# Substitutions in a minibinder against an ArnR1-like winged helix-turn-helix protein

Target sequence: MKRRIEYSPNIILFQMIALLPENNFNLTLVAKLLQKERTNLYRLLTFLSTKDYDFYHIVDGKKLLTEEGIKLYTYAKVISHAYVQIQCIEKKSVPVTGTNR

Starting binder sequence: MSDEEVKKMAREMAKEIKRGEKEIVEAEPPEGLSEEEKEKVRAKNLDRAKFLFEKIMDFFNYLASYPGRLGKVAKEFIKVYLQ

Structure prediction before any mutation:
């Protein structure tokens, strides 16, 4: 079930991409923020690598966004913001659970 | 927030996301590469844009299956995104 998500829309992928740089690439912390297991997020990161997305690299012991990583991060921020705004629209009525692993 | 304001938001998001995908496709390969190497970079950038497009479509198609404002916003997004 989880492996099909890698080829389907998954807001968690974009939420993870949007949060990692702001949280020093601490996968455990981001997993807690998203209420997901760390291993699920690790699989999503690994999936990005299979698509030749070098999201970050290590420079002098620090994790920094690559040039492609900056573009992906900016893109994911837009998508994550859109998702939050859409959820706010639904909070004026009965909440809708949209996340599925 | 009115339905029309929500739809305007969806249209603006679609245009912004399309612009980002265009920038990925149109990124110039590094100078100093051979023409063969440059074509490989362009092909890779196109594949990356196609991957992102697929993920966006899958997400908004999923949202479009919902009733009410959520579905309407997602459908408006898709309409503009595919233009």
């Amino acid at each position: 079930m989880k492996r099909r998500i890698e080829y389907s829309p998954n807001i968690i992928l974009f939420q993870m991409i949007a949060l990692l740089p702001e949280n020093n690439f601490n996968l455990t912390l981001v997993a807690k923020l998203l209420q997901k297991e760390r291993t699920n997020l690790y699989r999503l990161l690994t999936f990005l690598s299979t698509k030749d997305y070098d999201f970050y690299h290590i420079v002098d012991g620090k994790k920094l966004l690559t040039e492609e990583g900056i573009k992906l991060y900016t893109y994911a921020k837009v998508i994550s913001h859109a998702y939050v705004q859409i959820q706010c629209i639904e909070k004026k009525s009965v909440p809708v659970t949209g996340t599925n692993r | 927030m009115s339905d029309e304001e929500v739809k305007k938001m969806a249209r603006e998001m679609a245009k912004e996301i399309k612009r980002g995908e265009k920038e990925i496709v149109e990124a110039e390969p590094p100078e100093g590469l051979s023409e063969e190497e440059k074509e490989k970079v362009r092909a890779k950038n196109l594949d990356r844009a196609k991957f992102l497009f697929e993920k966006i479509m899958d997400f908004f198609n999923y949202l479009a299956s919902y009733p009410g404002r959520l579905g309407k916003v997602a459908k408006e997004f898709i309409k503009v995104y595919l233009q």

The target was an ArnR1-like winged helix-turn-helix domain-containing protein from Coprobacillus cateniformis, possibly a single domain of it. The site comprised its N-terminal stretch (Lys2 to Phe14), the segment from Phe47 to Tyr53, and a largely hydrophobic helical face from Glu68 to Glu90.

All structures and effects on binding were computed, not measured. Each candidate derived from the 83-residue binder was compared with the parent sequence, meaning the best design up to that point.

## Candidate 1: E21L

Glu21, in the binder's first helix, had no assignable contacts because the starting design could not be placed reliably on the target. Applied to that design, E21L was predicted to disfavor binding and was dropped. The placement remained uncertain, so no structural reason could be given.

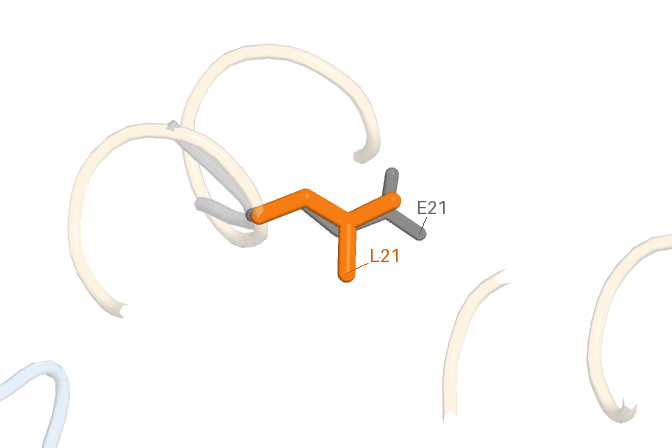
E21L, with the old binder overlaid on the new pose and no target residue near enough to draw; close-ups show old side chains in gray, new ones in orange and target residues in blue. These views use one predicted model apiece and draw its polar contacts as dashes; only those that persist from model to model count as bonds in the text.

## Candidate 2: R48I

Arg48, in the binder's second helix, likewise had no defined partners. With R48I applied, predicted binding was greatly enhanced, and the candidate became the parent sequence. The binder now adopted a defined pose, with Ile48 lying against target Tyr53 and hydrogen-bonding to it through the backbone. A compact hydrocarbon probably suited this aromatic neighbor better than a long, charged side chain that is costly to bury.

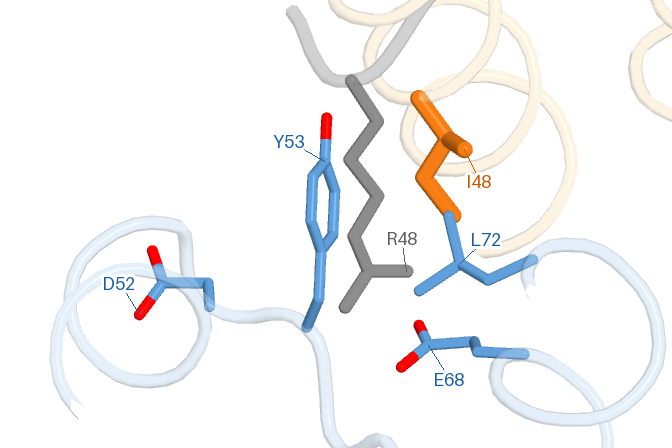
R48I with target Asp52, Tyr53, Glu68 and Leu72.

## Candidate 3: D58Q

Asp58, in the binder's second helix, only grazed target Asn10. Modelled binding worsened with D58Q, which was not kept. Gln58 grazed the same residue, so the contacts did not explain the loss.

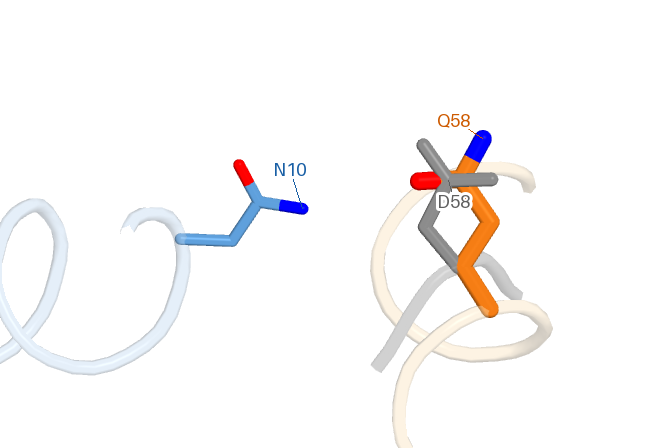
D58Q with target Asn10.

## Candidate 4: Y62L

Tyr62, late in the binder's second helix, rested on target Arg3 and hydrogen-bonded to the backbone of Arg3 and Arg4. Y62L was predicted to be roughly binding-neutral, and the parent sequence was retained. Leu62 only brushed target Ser8, but binder Tyr66 gained packing on Arg3 and a hydrogen bond to the Arg4 backbone. The second tyrosine may have compensated for the first.

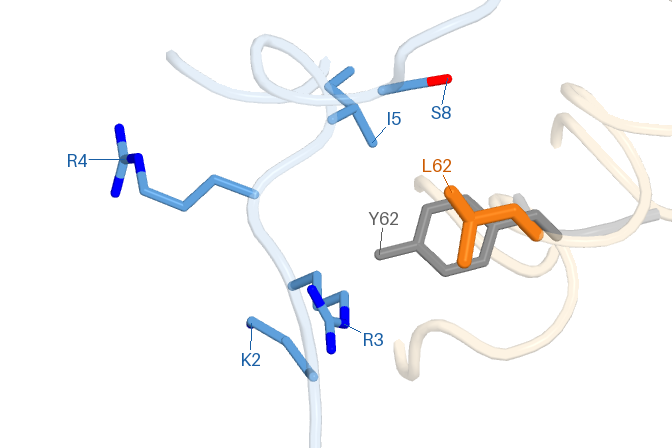
Y62L with target Lys2, Arg3, Arg4, Ile5 and Ser8.

## Candidate 5: D47R/I48M/F59V

In the binder's second helix, Asp47 and Ile48 made backbone hydrogen bonds to target Tyr53, on which Ile48 also packed, while Phe59 contacted target Ile5, Ile11 and Ile86. With D47R/I48M/F59V applied, computed binding was reduced, and the set was discarded.

Arg47 formed a salt bridge with target Asp52, Met48 extended its reach to Glu68, Lys71 and Leu72, and Val59 lay against Asn10, Ile11 and Phe14. Losing the ring that spanned the target's N-terminal stretch and Ile86 may have outweighed these additions, although no substitution was tested alone.

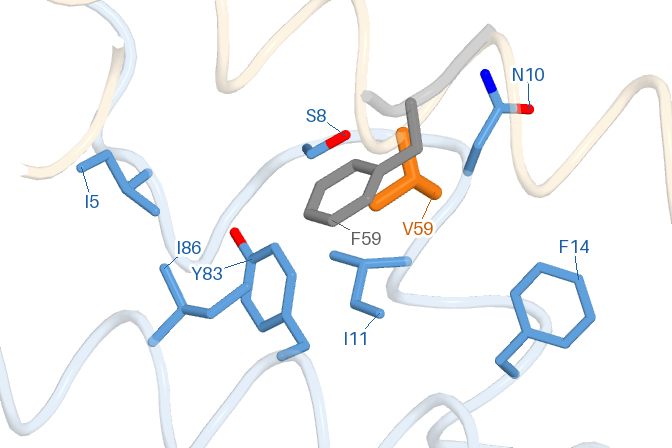
F59V with target residues including Ile5, Ile11, Phe14 and Ile86.

## Candidate 6: I56L

Ile56, midway along the binder's second helix, sat against target Phe14, Tyr75 and Ile79. Predicted binding improved greatly with I56L, which was carried forward. Leu56 itself packed only on Ile79. Binder Lys44, Phe59 and Tyr62 gained contacts with target Tyr53, Tyr83 and Ile5, respectively, while binder Glu21 left Tyr75 and Phe59 left Ile5. Leucine lacks isoleucine's branch next to the backbone and is more readily accommodated in helices, so it may have let the whole helix seat better.

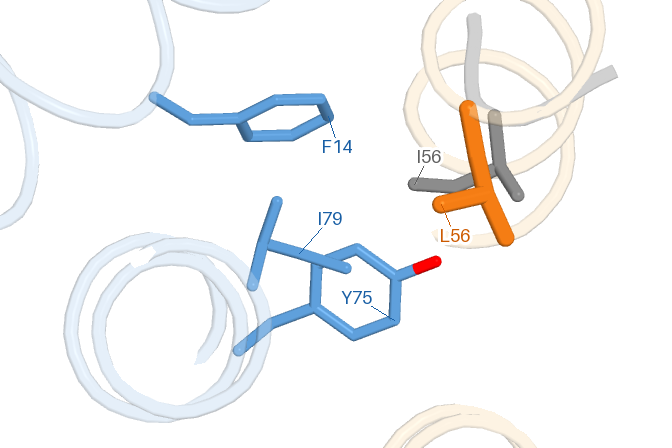
I56L with target Phe14, Tyr75 and Ile79.

## Candidate 7: S65T/P67S/V73F

Binder Ser65, ending the second helix, and Pro67, in the following loop, had no persistent target contacts; Val73, in the third helix, touched target Ile89. Applied to the parent sequence, S65T/P67S/V73F strongly favored predicted binding, and all three substitutions were adopted.

Thr65 made a backbone hydrogen bond to target Lys2, Ser67 remained free of stable contacts, and Phe73 covered both Ile86 and Ile89. Wider burial of these isoleucines was a plausible contributor, but the gain could not be assigned to any one change.

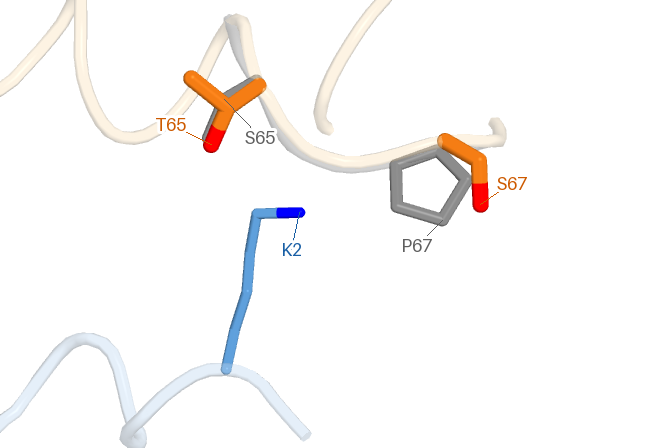
S65T and P67S with target Lys2.

## Candidate 8: L70Y

Leu70, early in the binder's third helix, packed against target Ile89 and Glu90. With L70Y applied, binding was predicted to be sharply reduced, so leucine stayed. Tyr70 kept both partners and added Ile86, while binder Phe51 lost target Leu13. A rigid ring may have fitted poorly here and disturbed packing farther along the interface.

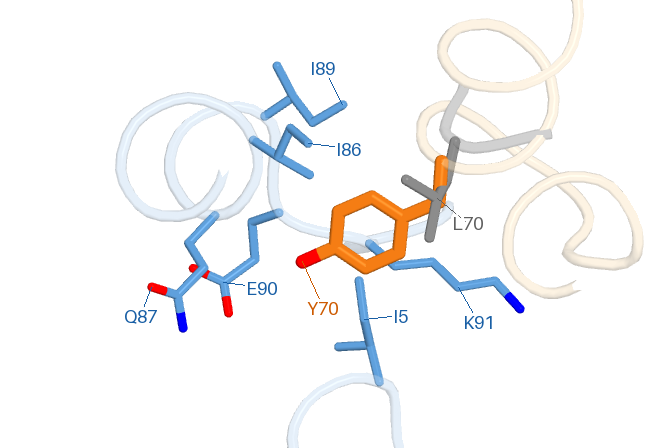
L70Y with target residues including Ile86, Ile89 and Glu90.

## Candidate 9: L52A

Leu52, in the binder's second helix, lay against target Leu72 and Tyr75. Computed binding worsened greatly with L52A, which was rejected. Ala52 retained only Tyr75, and binder Met13 and Ile17 lost target Ile86 and Ile79, respectively. A methyl group was probably too short to fill this hydrophobic patch.

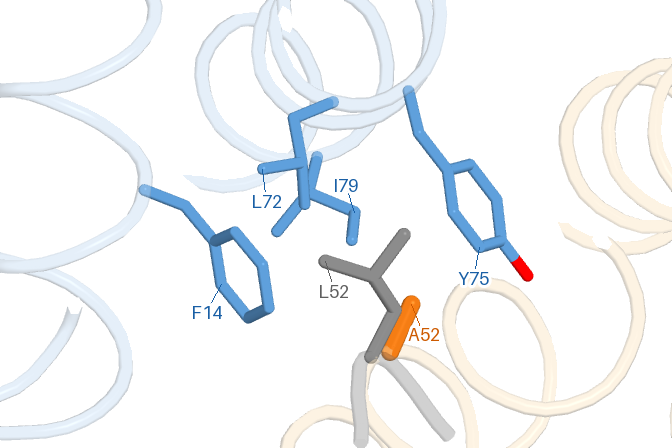
L52A with target Phe14, Leu72, Tyr75 and Ile79.

## Candidate 10: D47E

Binder Asp47 made only marginal contact with target Tyr53 in the parent sequence. D47E was predicted to disfavor binding strongly and was not adopted. Glu47 packed on target Phe47, but target Glu68 lost its salt bridge with binder Lys44 and its packing with binder Ile48. With the charge unchanged, the extra length may have shifted this end of the helix.

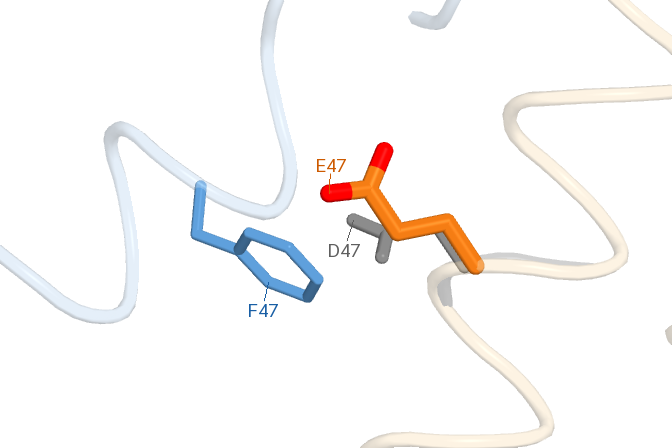
D47E with target Phe47, the old binder overlaid on the new pose.

## Candidate 11: L70F

Binder Leu70, resting on target Ile89 and Glu90, was next replaced by phenylalanine. With L70F applied, modelled binding was much reduced, and the parent sequence stood. Phe70 contacted target Ile5, Ile86 and Glu90 but not Ile89, and binder Phe51 again lost target Leu13. Since both aromatic replacements fared poorly, ring size or shape was a likelier cause than tyrosine's hydroxyl.

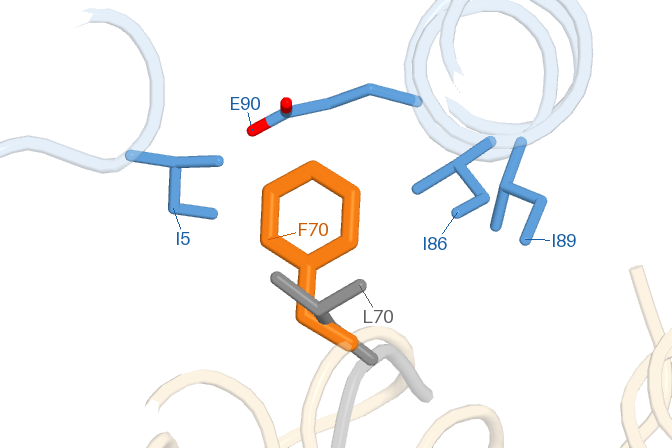
L70F with target Ile5, Ile86, Ile89 and Glu90.

## Candidate 12: I48K

Binder Ile48 now packed on target Tyr53 and Glu68. Predicted binding worsened markedly with I48K, so isoleucine was kept. Lys48 retained those partners, hydrogen-bonded to target Asp52 and Tyr53, and formed a salt bridge with Glu68. Binder Lys44, however, lost its own bridge to Glu68 and its packing on Tyr53. The new charge apparently displaced an existing ion pair, and, like the original arginine, it may have been costly to bury.

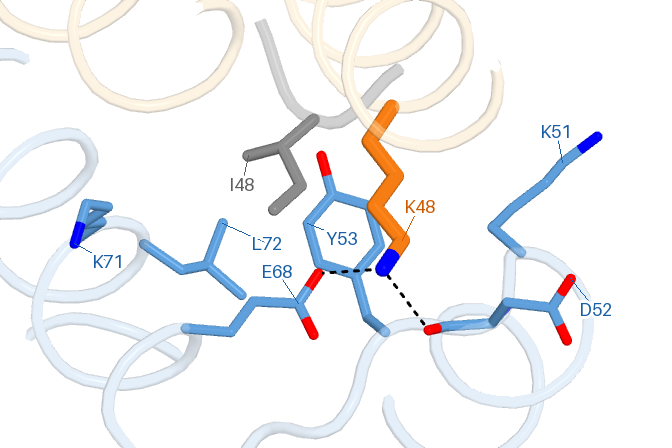
I48K with target residues including Asp52, Tyr53 and Glu68.

## Candidate 13: Y66P

Tyr66, in the loop after the binder's second helix, lay on target Lys2 and Ile5 and hydrogen-bonded to the Arg3 backbone. Applied to the parent sequence, Y66P strongly disfavored computed binding and was discarded. Pro66 held no lasting target contact. Proline offered neither an aromatic face nor a hydrogen-bond donor, which probably weakened the hold on the target's N-terminus.

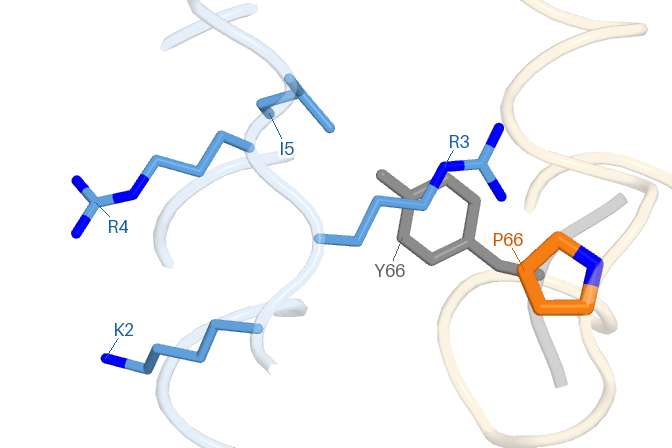
Y66P with target Lys2, Arg3, Arg4 and Ile5.

## Candidate 14: R69F

Arg69, at the start of the binder's third helix, lightly touched target Ile89 and Lys92. With R69F applied, predicted binding was greatly reduced, and arginine was retained. Phe69 merely skimmed target Ile89 and Ser93, and binder Lys55 lost target Leu13. These changes explained little, though a hydrophobic ring may have been unfavorable at an exposed rim.

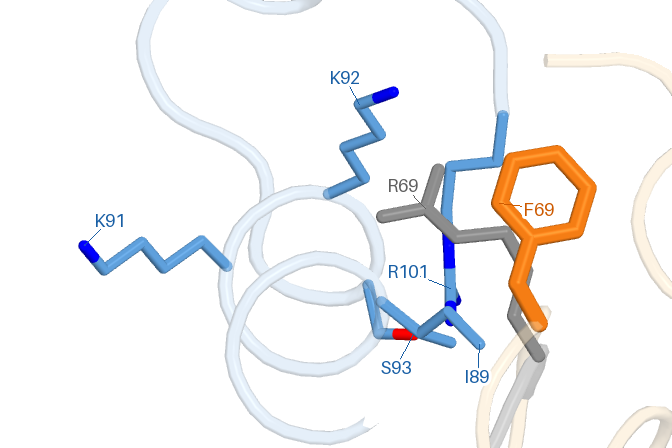
R69F with target residues including Ile89, Lys92 and Ser93.

## Candidate 15: L63R

Leu63, near the end of the binder's second helix, bridged target Ile5 and Ile86. Modelled binding worsened substantially with L63R, which was dropped. Arg63 hydrogen-bonded to the backbone of target Pro9 and no longer packed on either isoleucine. Binder Phe59, Tyr62 and Tyr66 also lost contacts with the target's N-terminal stretch, suggesting that the charge had disrupted a shared hydrophobic cluster.

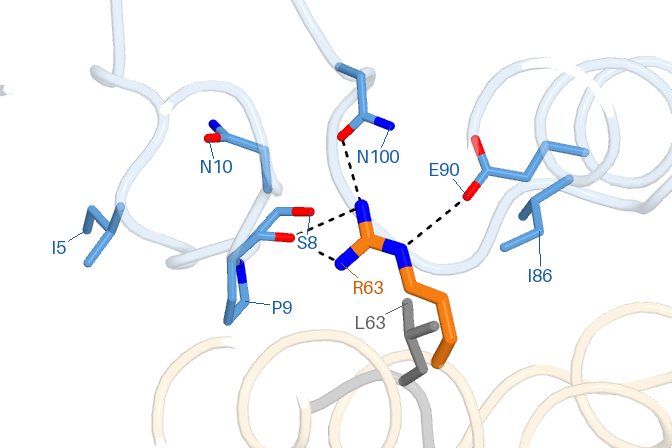
L63R with target residues including Ile5, Pro9 and Ile86.

## Candidate 16: Y81N

Tyr81, near the end of the binder's third helix, only brushed target Tyr75. Y81N was predicted to disfavor binding and was not kept. Asn81 had no regular target partner, and binder Glu16 and Lys55 lost target Val78 and Leu13, respectively. So slight an original contact did not readily account for the result; the tyrosine may have supported the binder's own fold.

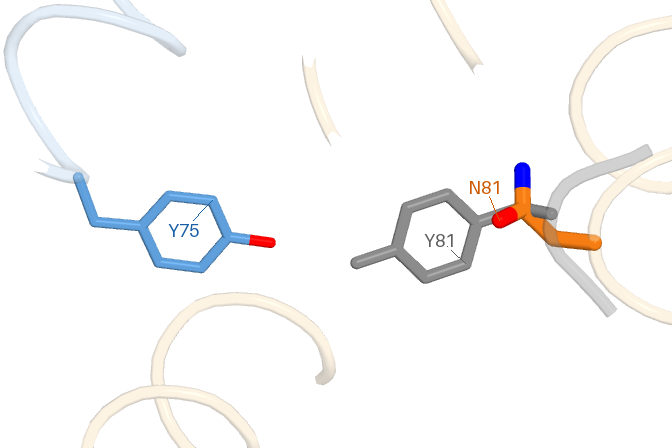
Y81N with target Tyr75.

## Candidate 17: F51M/L52V/L56E

In the binder's second helix, Phe51 packed on target Leu13, Phe47, Leu48 and Lys51, Leu52 lay on Leu72 and Tyr75, and Leu56 lightly touched Phe14, Tyr75 and Ile79. With F51M/L52V/L56E applied, computed binding was severely reduced, and the set was rejected.

The binder took a different pose, with Met51 on target Val78, Val52 on Tyr83, and Glu56 against Phe14 and Ile79 while hydrogen-bonding to Tyr83. Removing a ring, shortening a leucine and placing a charge in a nonpolar face could each have contributed.

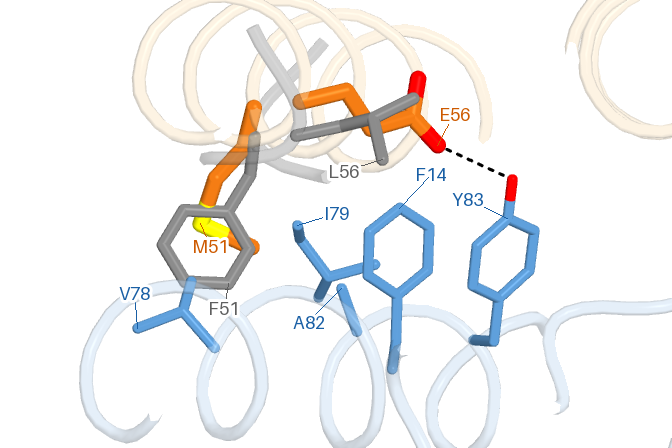
F51M and L56E with target Phe14, Val78, Ile79, Ala82 and Tyr83, the old binder overlaid on the new pose.

## Candidate 18: L52V

Binder Leu52, which contacted target Leu72 and Tyr75, was changed to valine alone. Predicted binding worsened greatly with L52V, and leucine was retained. Like alanine, valine touched Tyr75 but not Leu72, and binder Ile17 and Lys44 again lost target Ile79 and Tyr53, respectively. The position appeared to need leucine's reach as well as its hydrophobicity.

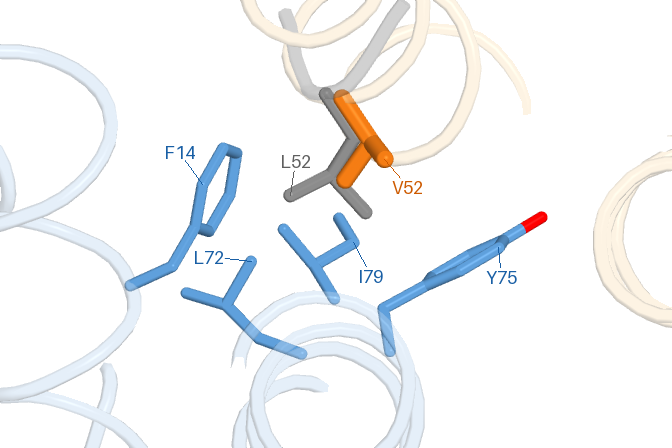
L52V with target Phe14, Leu72, Tyr75 and Ile79.

## Final design and preferences of the target

The best design was candidate 7, which carried R48I/I56L/S65T/P67S/V73F. It was predicted to bind far better than the starting design, with a confidently modelled interface.

Final binder sequence: MSDEEVKKMAREMAKEIKRGEKEIVEAEPPEGLSEEEKEKVRAKNLDIAKFLFEKLMDFFNYLATYSGRLGKFAKEFIKVYLQ

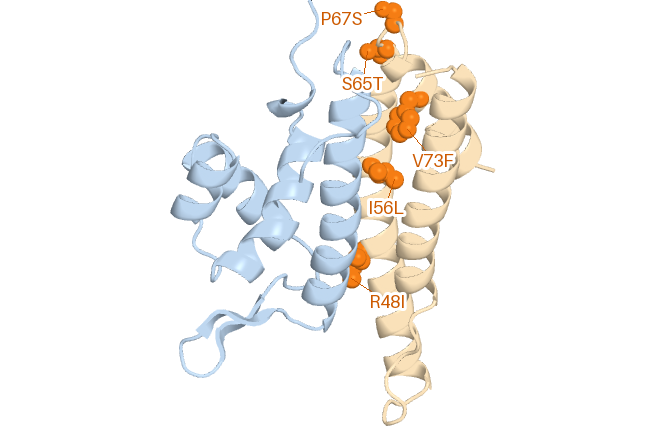
The final complex, with the target in pale blue, the binder in pale orange and side chains that differ from the start as orange spheres.

The predictions favored a nonpolar face centered on the binder's second helix. They preferred isoleucine at 48 against target Tyr53, leucine at 52 reaching Leu72 and Tyr75, leucine over isoleucine at 56, and leucine at 63 between Ile5 and Ile86. In the third helix, leucine suited position 70 beside target Ile89 and Glu90.

Binder Phe51, near target Leu13 and Phe47, Phe59, near Ile11 and Tyr83, and Phe73, on Ile86 and Ile89, supplied aromatic packing, although none was varied alone. Binder Met13, Ile17 and Ile24 covered the target's helical face from Lys71 to Ile86. At the edges, the favored designs paired binder Lys44 with target Glu68 and kept binder Tyr66 on the target's N-terminus, where Tyr62 was more dispensable.

The predictions disfavored positive charge at binder positions 48 and 63, shorter side chains at 52, aromatic rings at 69 and 70, and proline at 66. Asp47, Asp58 and Tyr81 were also better left unchanged in the substitutions tried, despite their slight contacts. An added contact or salt bridge was not enough to improve predicted binding, and often came with losses elsewhere in the interface.